Interviewer: Which surface does this 91-residue minibinder cover on its target, an acyl carrier protein from Pseudomonadota?

Target: MSTKLESEVISVVESALELKPGQLGAESKAEEIEKWDSLGQLSILVALDKLFDGKIATITDMAEADSMPRILAILRQHALI

Starting binder: QSRAERVVDRIKQLLERRVRRKRERARDPEEQAALLFIYRRGGELLDENPDFFARWGPERLIAFLFGRDLSPARVRRFYRRIEREREEEEQ

Here is the predicted structure of the unmutated complex.
């Protein structure tokens, strides 16, 4: 069982999108962020999967999560944060 | 060559065929450029993360990259990103 902080998730997503520290927040949305395109979304999924020990690849809803609130909600639903 | 690398090679072949088919139907140069960008960047992600994509599978990846309608706004975002990367490479 892995327990991670919300701030760790935000940092991982920020890094996966190649954003500078502070450019991503808990309310950020893909439509507001140029680098959060389809390939950026794949990079997020890969990075989150590494953070959560391979558990993200099977969470179908995560592939379509295009905002930080949605990502965090899905992680809470699966007790990962 | 590992099992994951064989799966990645298979996925690249499927991506190449799908990109070629979509480019043949695309009328907009920006859409054509976005499709090439997706192919290039997708291949890089596959090479860097073979175990993830071996678990995820080729059908899910192809559906994710090409299963959504690309809106004009999303096409313009891809195009602007391609142009910016080209400019950065020239510096």
């Amino acid at each position: 069982m892995s327990t991670k902080l919300e701030s760790e998730v935000i940092s991982v997503v920020e890094s996966a999108l190649e954003l500078k520290p502070g450019q991503l927040g808990a309310e950020s949305k893909a439509e507001e962020i140029e680098k959060w395109d389809s390939l950026g979304q794949l990079s997020i999924l890969v990075a989150l999967d590494k953070l959560f020990d391979g558990k993200i690849a099977t969470i179908t809803d995560m592939a379509e999560a295009d905002s930080m609130p949605r990502i965090l909600a899905i992680l809470r639903q699966h007790a990962l944060i | 060559q590992s099992r994951a690398e064989r799966v990645v090679d298979r996925i690249k072949q499927l991506l190449e065929r799908r990109v070629r088919r979509k480019r043949e139907r695309a009328r907009d140069p920006e859409e054509q450029a976005a499709l090439l960008f997706i192919y290039r960047r997708g291949g890089e992600l596959l090479d860097e993360n073979p175990d993830f994509f071996a678990r995820w599978g080729p059908e899910r990846l192809i559906a994710f990259l090409f299963g959504r309608d690309l809106s004009p706004a999303r096409v313009r975002r891809f195009y602007r990103r391609i142009e910016r990367e080209r400019e950065e490479e020239e510096q």

Designer: It covers a helix bearing the target's greasy L39, L42, L45 and V46, flanked by acidic E34, D37 and D49. All structures and outcomes here are computed predictions, untested by experiment.

Interviewer: Would F52N/R77Y in the binder hurt how it sticks?

Designer: Yes, it's predicted to hurt. F52 lies against target L45, V46, D49 and A57, while R77 hydrogen-bonds to the backbone of target A30 and I33. The variant has no reliable placement, perhaps because asparagine covers that greasy patch poorly.

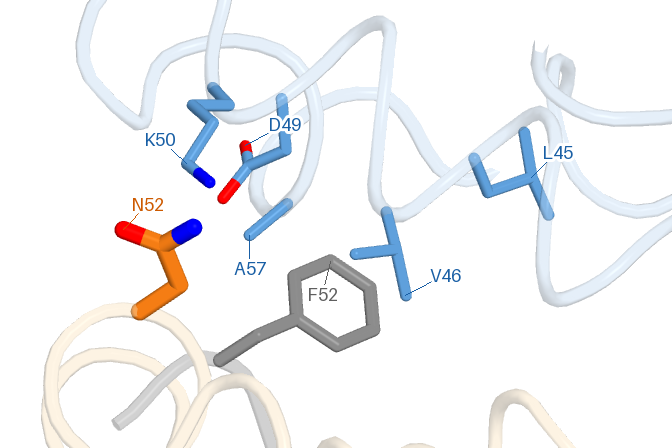
F52N near target L45, V46, D49 and A57, with the old side chain gray, the new one orange and target residues blue. Here and below, any dashes link polar atoms that lie close in one sampled model; the text follows the consensus of the predictions, so the two can differ.

Interviewer: What happens to affinity with F53L/R81F?

Designer: Predicted affinity falls. F53 touches target V46, and R81 pairs with target D37. Phenylalanine cannot form that salt bridge, which may help explain why the docking becomes uncertain.

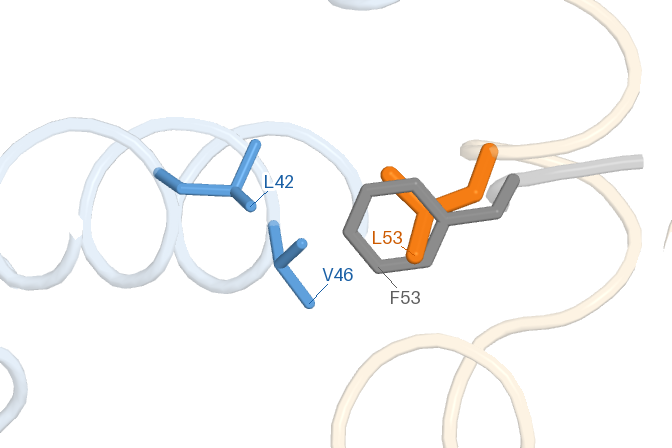
F53L beside target L42 and V46.

Interviewer: Does F52M/F53I make it a weaker binder?

Designer: Yes, weaker in the prediction, with no dependable pose. Both helix 3 rings meet target V46. Their replacements are still hydrophobic, so shape probably matters too.

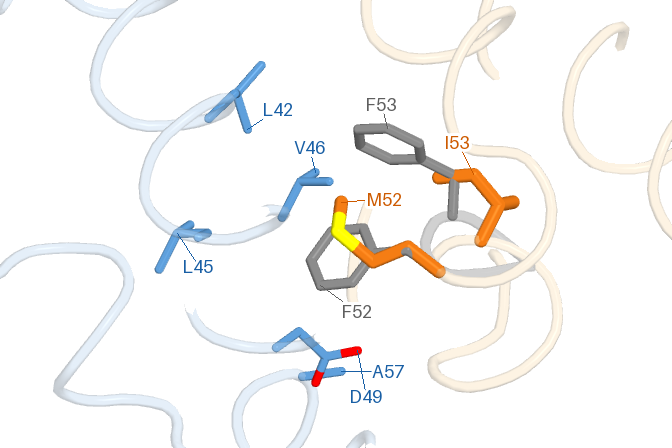
F52M/F53I laid onto the earlier pose, near target L42, L45, V46 and A57.

Interviewer: How would you categorise F52Y/L61M/F64L/R77N?

Designer: Affinity-reducing, as modelled. Besides altering F52 and R77, it changes L61 and F64, which both cover target L42. The new contacts are unresolved, and no substitution can be singled out.

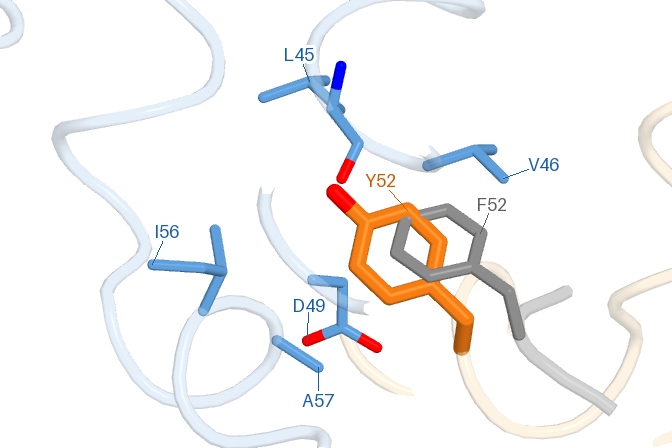
F52Y near target L45, V46, D49 and A57.

Interviewer: Would L45F/F64Y hurt?

Designer: Yes, that's the prediction. Binder L45 rests on target L42 and S43, and F64 on target S38, Q41, L42 and A63. The variant finds no clear placement; larger side chains may crowd this area.

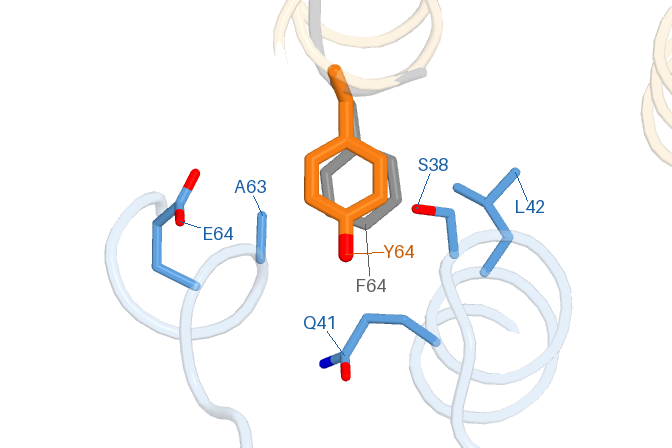
F64Y near target S38, Q41, L42 and A63.

Interviewer: What does L45E/R81E do to affinity?

Designer: Computed affinity falls, and the pose is uncertain. One glutamate replaces a leucine against greasy target L42, and the other replaces the partner of target D37. Both plausibly clash with the local chemistry.

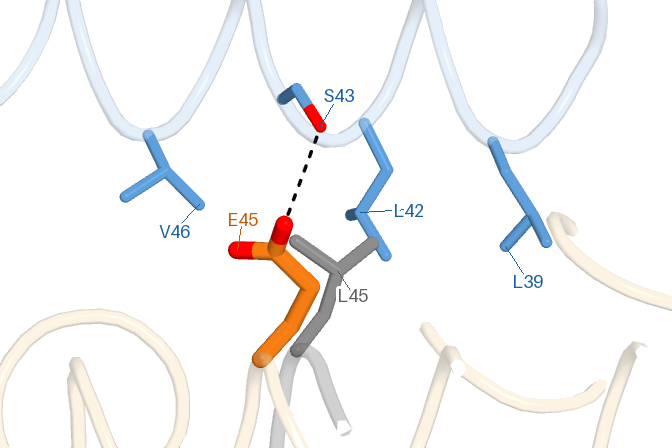
L45E near target L39, L42, S43 and V46.

Interviewer: Does N49Y/F64V weaken binding?

Designer: No, predicted binding is stronger, and this becomes the working design. In the loop, Y49 keeps asparagine's contact with target V46 but loses its hydrogen bond to target K50. V64 retains target Q41 and A63. Binder R55, R60 and L65 gain contacts, so the interface may settle better, though neither substitution is isolated.

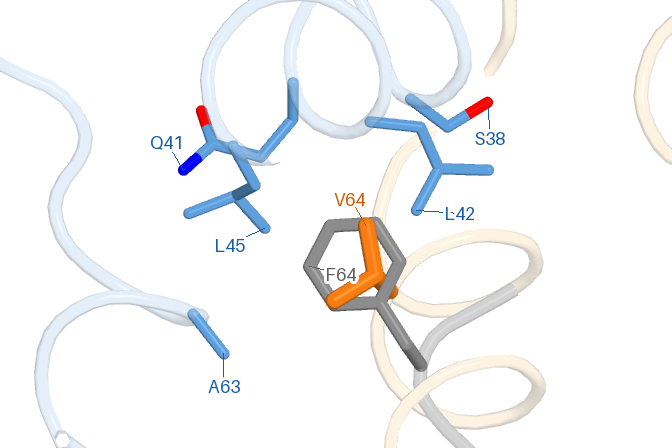
F64V near target S38, Q41, L42 and A63.

Interviewer: Which category fits F53I/R74K?

Designer: Strongly affinity-reducing, by prediction. F53 now covers target L42 and V46, while R74 bonds to target D37 and the K35 backbone. No credible pose remains. Isoleucine may cover less, and lysine offers fewer hydrogen bonds.

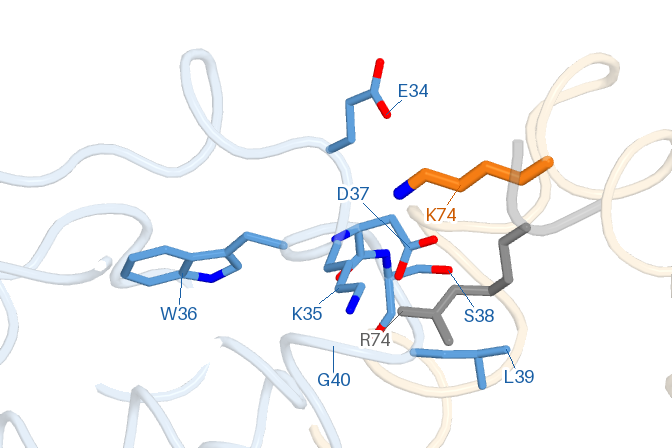
R74K laid onto the earlier pose, near target K35, W36 and D37.

Interviewer: Would L70V/A73S hurt?

Designer: No, likely no real effect on predicted binding. The shorter loop residue V70 keeps target L39 but loses D37, while S73 turns a glancing contact with target E34 into a hydrogen bond. These may cancel; the working design stays.

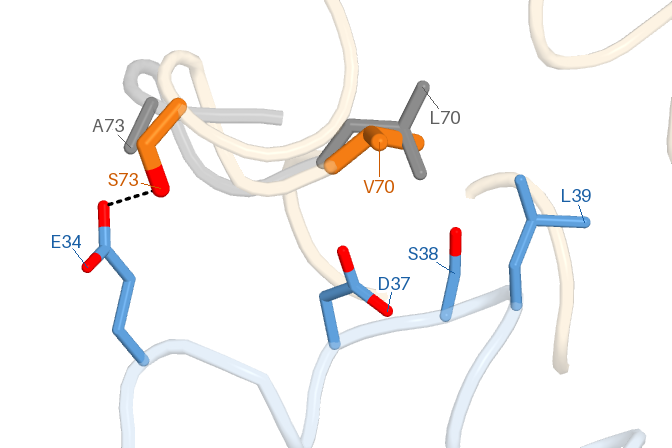
L70V/A73S near target E34, D37 and L39.

Interviewer: What happens to affinity with R41K/R60A?

Designer: Predicted affinity falls sharply, leaving no trustworthy pose. R41 lies against target L39, and R60 against target T60. Lysine keeps length and charge, whereas alanine gives up both.

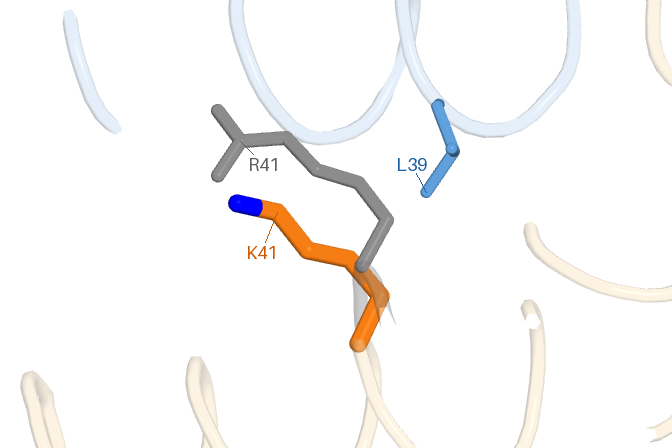
R41K beside target L39.

Interviewer: Does R41K/W56L make it weaker?

Designer: No, stronger as modelled, and both are carried forward. K41 still meets target L39, which suggests R60A was the trouble before. W56 covered target L42, L45, A57 and A63; leucine only grazes the two alanines. Binder R74 gains target L39, but the contacts don't readily explain the improvement.

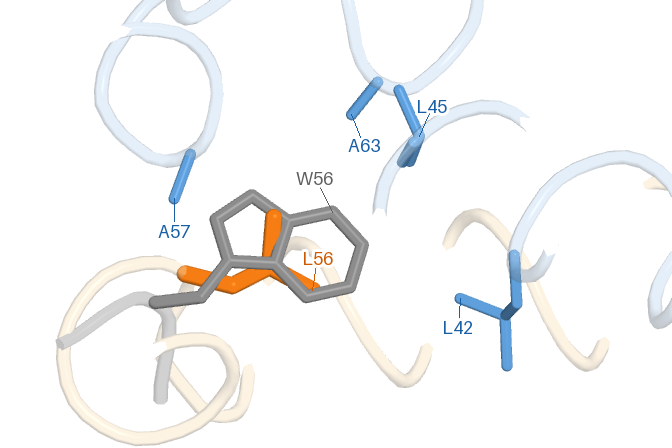
W56L near target L42, L45, A57 and A63.

Interviewer: How would you classify F52W/L65R?

Designer: Strongly affinity-reducing in the model, with no settled placement. Tryptophan enlarges the ring on target L45 and V46, and arginine brings charge where leucine met target L42. Either could disrupt the packing.

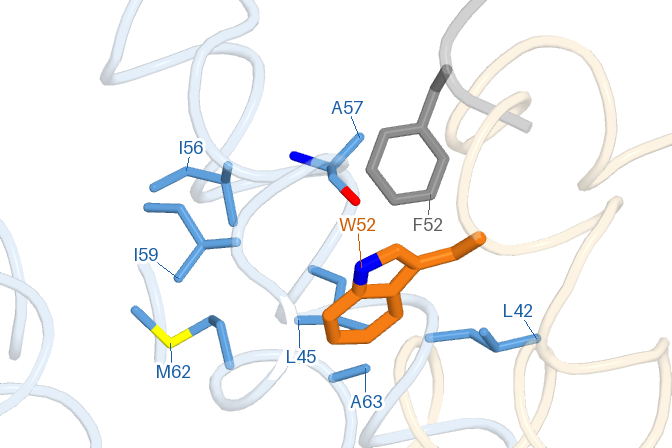
F52W laid onto the earlier pose, near target L42, L45 and A57.

Interviewer: Would L45M/P58A hurt?

Designer: No, it's predicted to help, actually, and both join the working design. Flexible M45 keeps leucine's contact with target L42. Position 58 makes no lasting contact either way, though alanine may suit helix 4. Binder F78 gains target D37 and L39, and R77 gains E34, while L70 and S71 lose contacts.

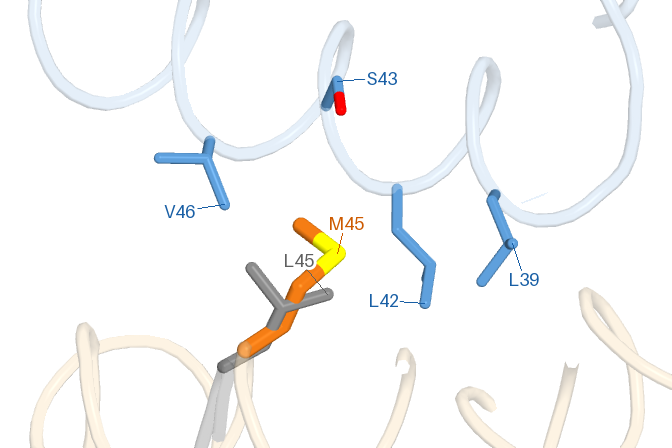
L45M near target L39, L42, S43 and V46.

Interviewer: What does I38K/A63K/R68M/R77K do to affinity?

Designer: Predicted affinity rises, and all four are kept. R68 only brushed target D66, whereas M68 nestles against target W36, D37, S38 and Q41. K77 keeps the backbone bond to target W36 and adds those of A30 and I33. K38 remains marginal, and K63 still touches target E64. Binder D69 also gains bonds to target S38. The richer network may explain the gain, but the credit can't be divided.

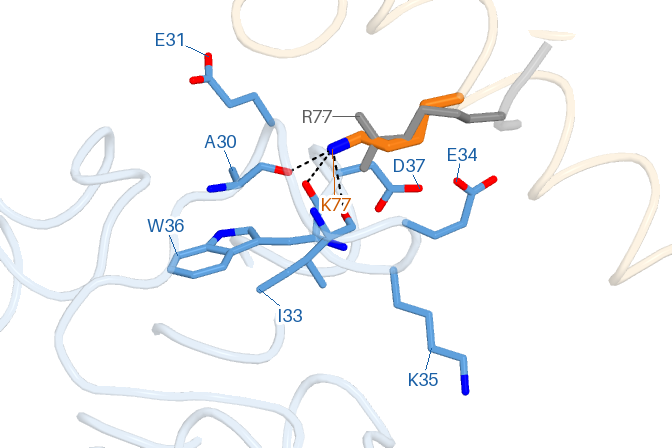
R77K near target A30, I33, E34, W36 and D37.

Interviewer: Does K41L/F78L/R80H/R81H weaken binding?

Designer: Yes, predicted binding is much weaker. L41 still touches target L39, but the three helix 5 positions disengage. F78's packing on target D37 and L39 goes, as do the salt bridges from R80 to target E34 and R81 to D37. Shorter, mostly neutral histidine probably cannot replace arginine here.

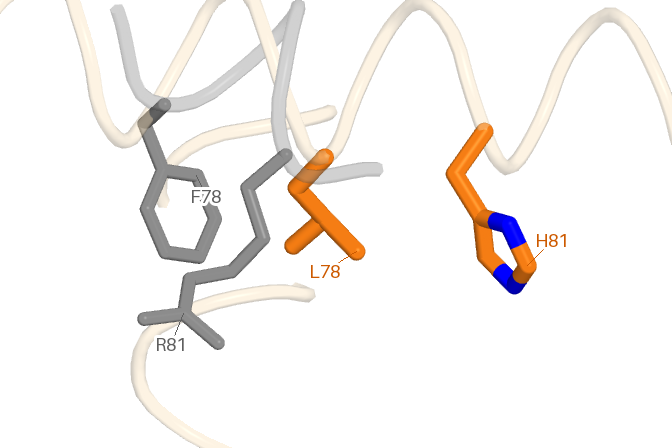
R81H and F78L, with the old binder laid onto the new pose and no target residue close enough to draw.

Interviewer: Which category for Y49K/L65S/K77N/F78H?

Designer: Strongly affinity-reducing, as computed. K49 keeps target V46 but loses K50, a like charge. S65 only grazes target S38. N77 drops lysine's backbone bonds, and H78 trades packing on target D37 and L39 for a hydrogen bond to D37. That seems poor compensation.

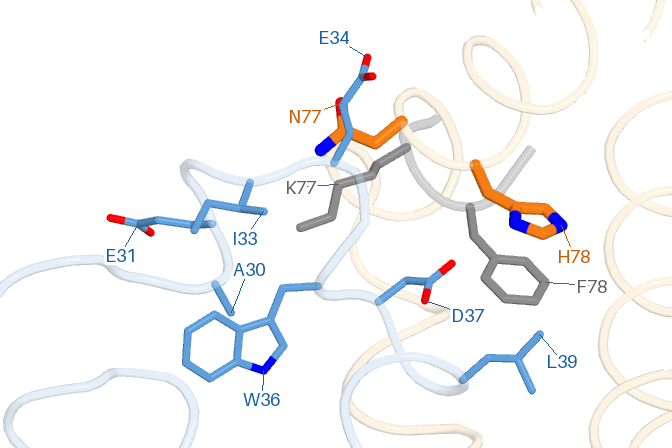
K77N/F78H near target A30, I33, E34, W36, D37 and L39.

Interviewer: Would R20E/K22R hurt?

Designer: Yes, it's predicted to. Neither helix 1 position holds the target, before or after, so direct contacts don't explain it. Binder R74 loses its salt bridge to target D66, and K77 loses backbone bonds, suggesting an indirect effect.

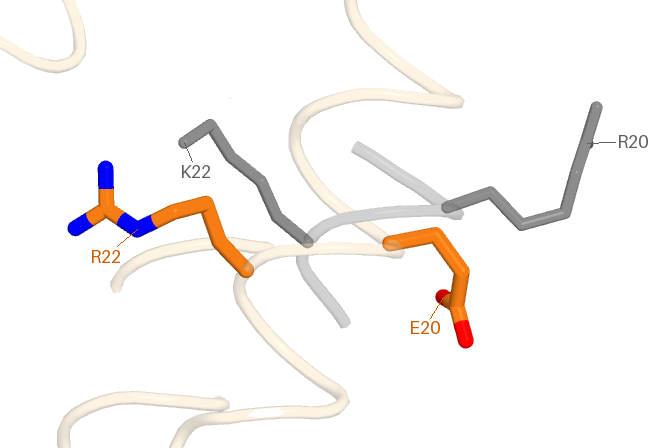
R20E/K22R, with no target residue close enough to draw.

Interviewer: What happens to affinity with Y49E/K63R?

Designer: Modelled affinity falls. E49 and R63 keep touching target V46 and E64, and form salt bridges with target K50 and E64 respectively. But binder F53 loses target L42, and D69 its bonds to target S38. Exposed salt bridges may not repay those losses.

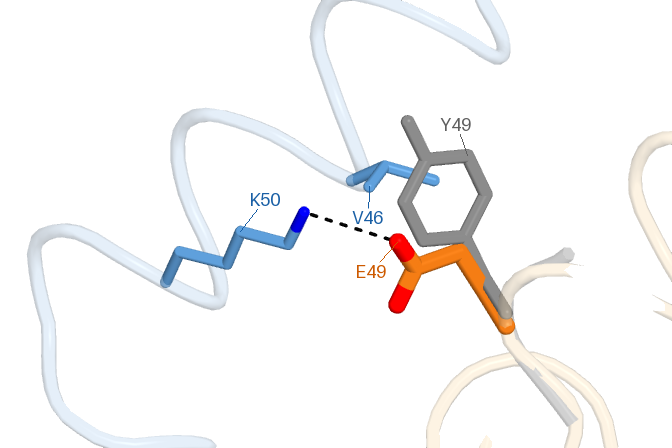
Y49E beside target V46 and K50.

Interviewer: Does M45L/L61V/L65V/M68P make it weaker?

Designer: Yes, far weaker by prediction. L45 still meets target L42 and V65 stays marginal, but V61 no longer reaches L42, and P68 gives up all of methionine's packing around target W36 to Q41. The shorter side chains probably leave gaps.

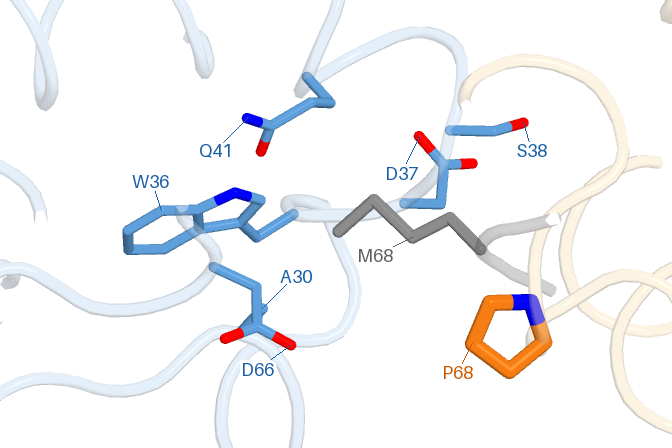
M68P near target W36, D37, S38 and Q41.

Interviewer: Which design is best overall?

Designer: The one carrying I38K/R41K/L45M/N49Y/W56L/P58A/A63K/F64V/R68M/R77K. It is predicted to bind far better than the start, with a confidently modelled interface.

Final binder: QSRAERVVDRIKQLLERRVRRKRERARDPEEQAALLFKYRKGGEMLDEYPDFFARLGAERLIKVLFGMDLSPARVRKFYRRIEREREEEEQ

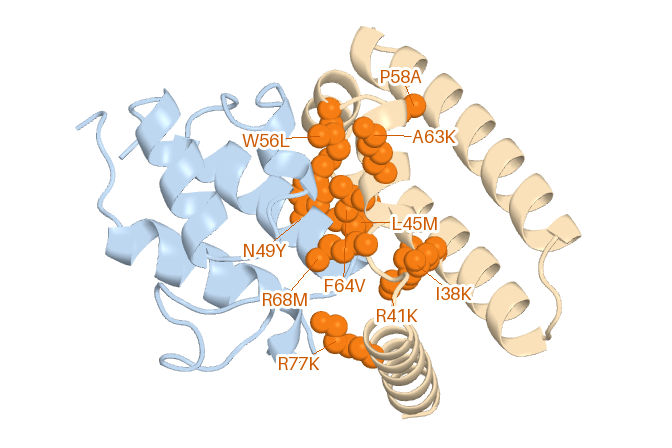
The final complex, target pale blue and binder pale orange, with side chains that differ from the start as orange spheres.

Interviewer: What does this target want from a binder?

Designer: The predictions favor hydrophobic cover for target L42, L45 and V46, from binder M45, Y49, F52, F53 and L61, with compact V64 and with M68 against target W36 to Q41. They favor F78 on target L39, and long, positive side chains around it: K77 for backbone bonds, and R74, R80, R81 and R84 for target D66, E34 and D37. Binder R55 pairs with target D49, and R60 bonds to the A57 backbone.

Since substitutions came in groups, individual preferences are inferences. The predictions argue against replacing F52 or F53, putting charge against target L42, shortening binder residues 60, 61 or 68, or removing helix 5's positive charges.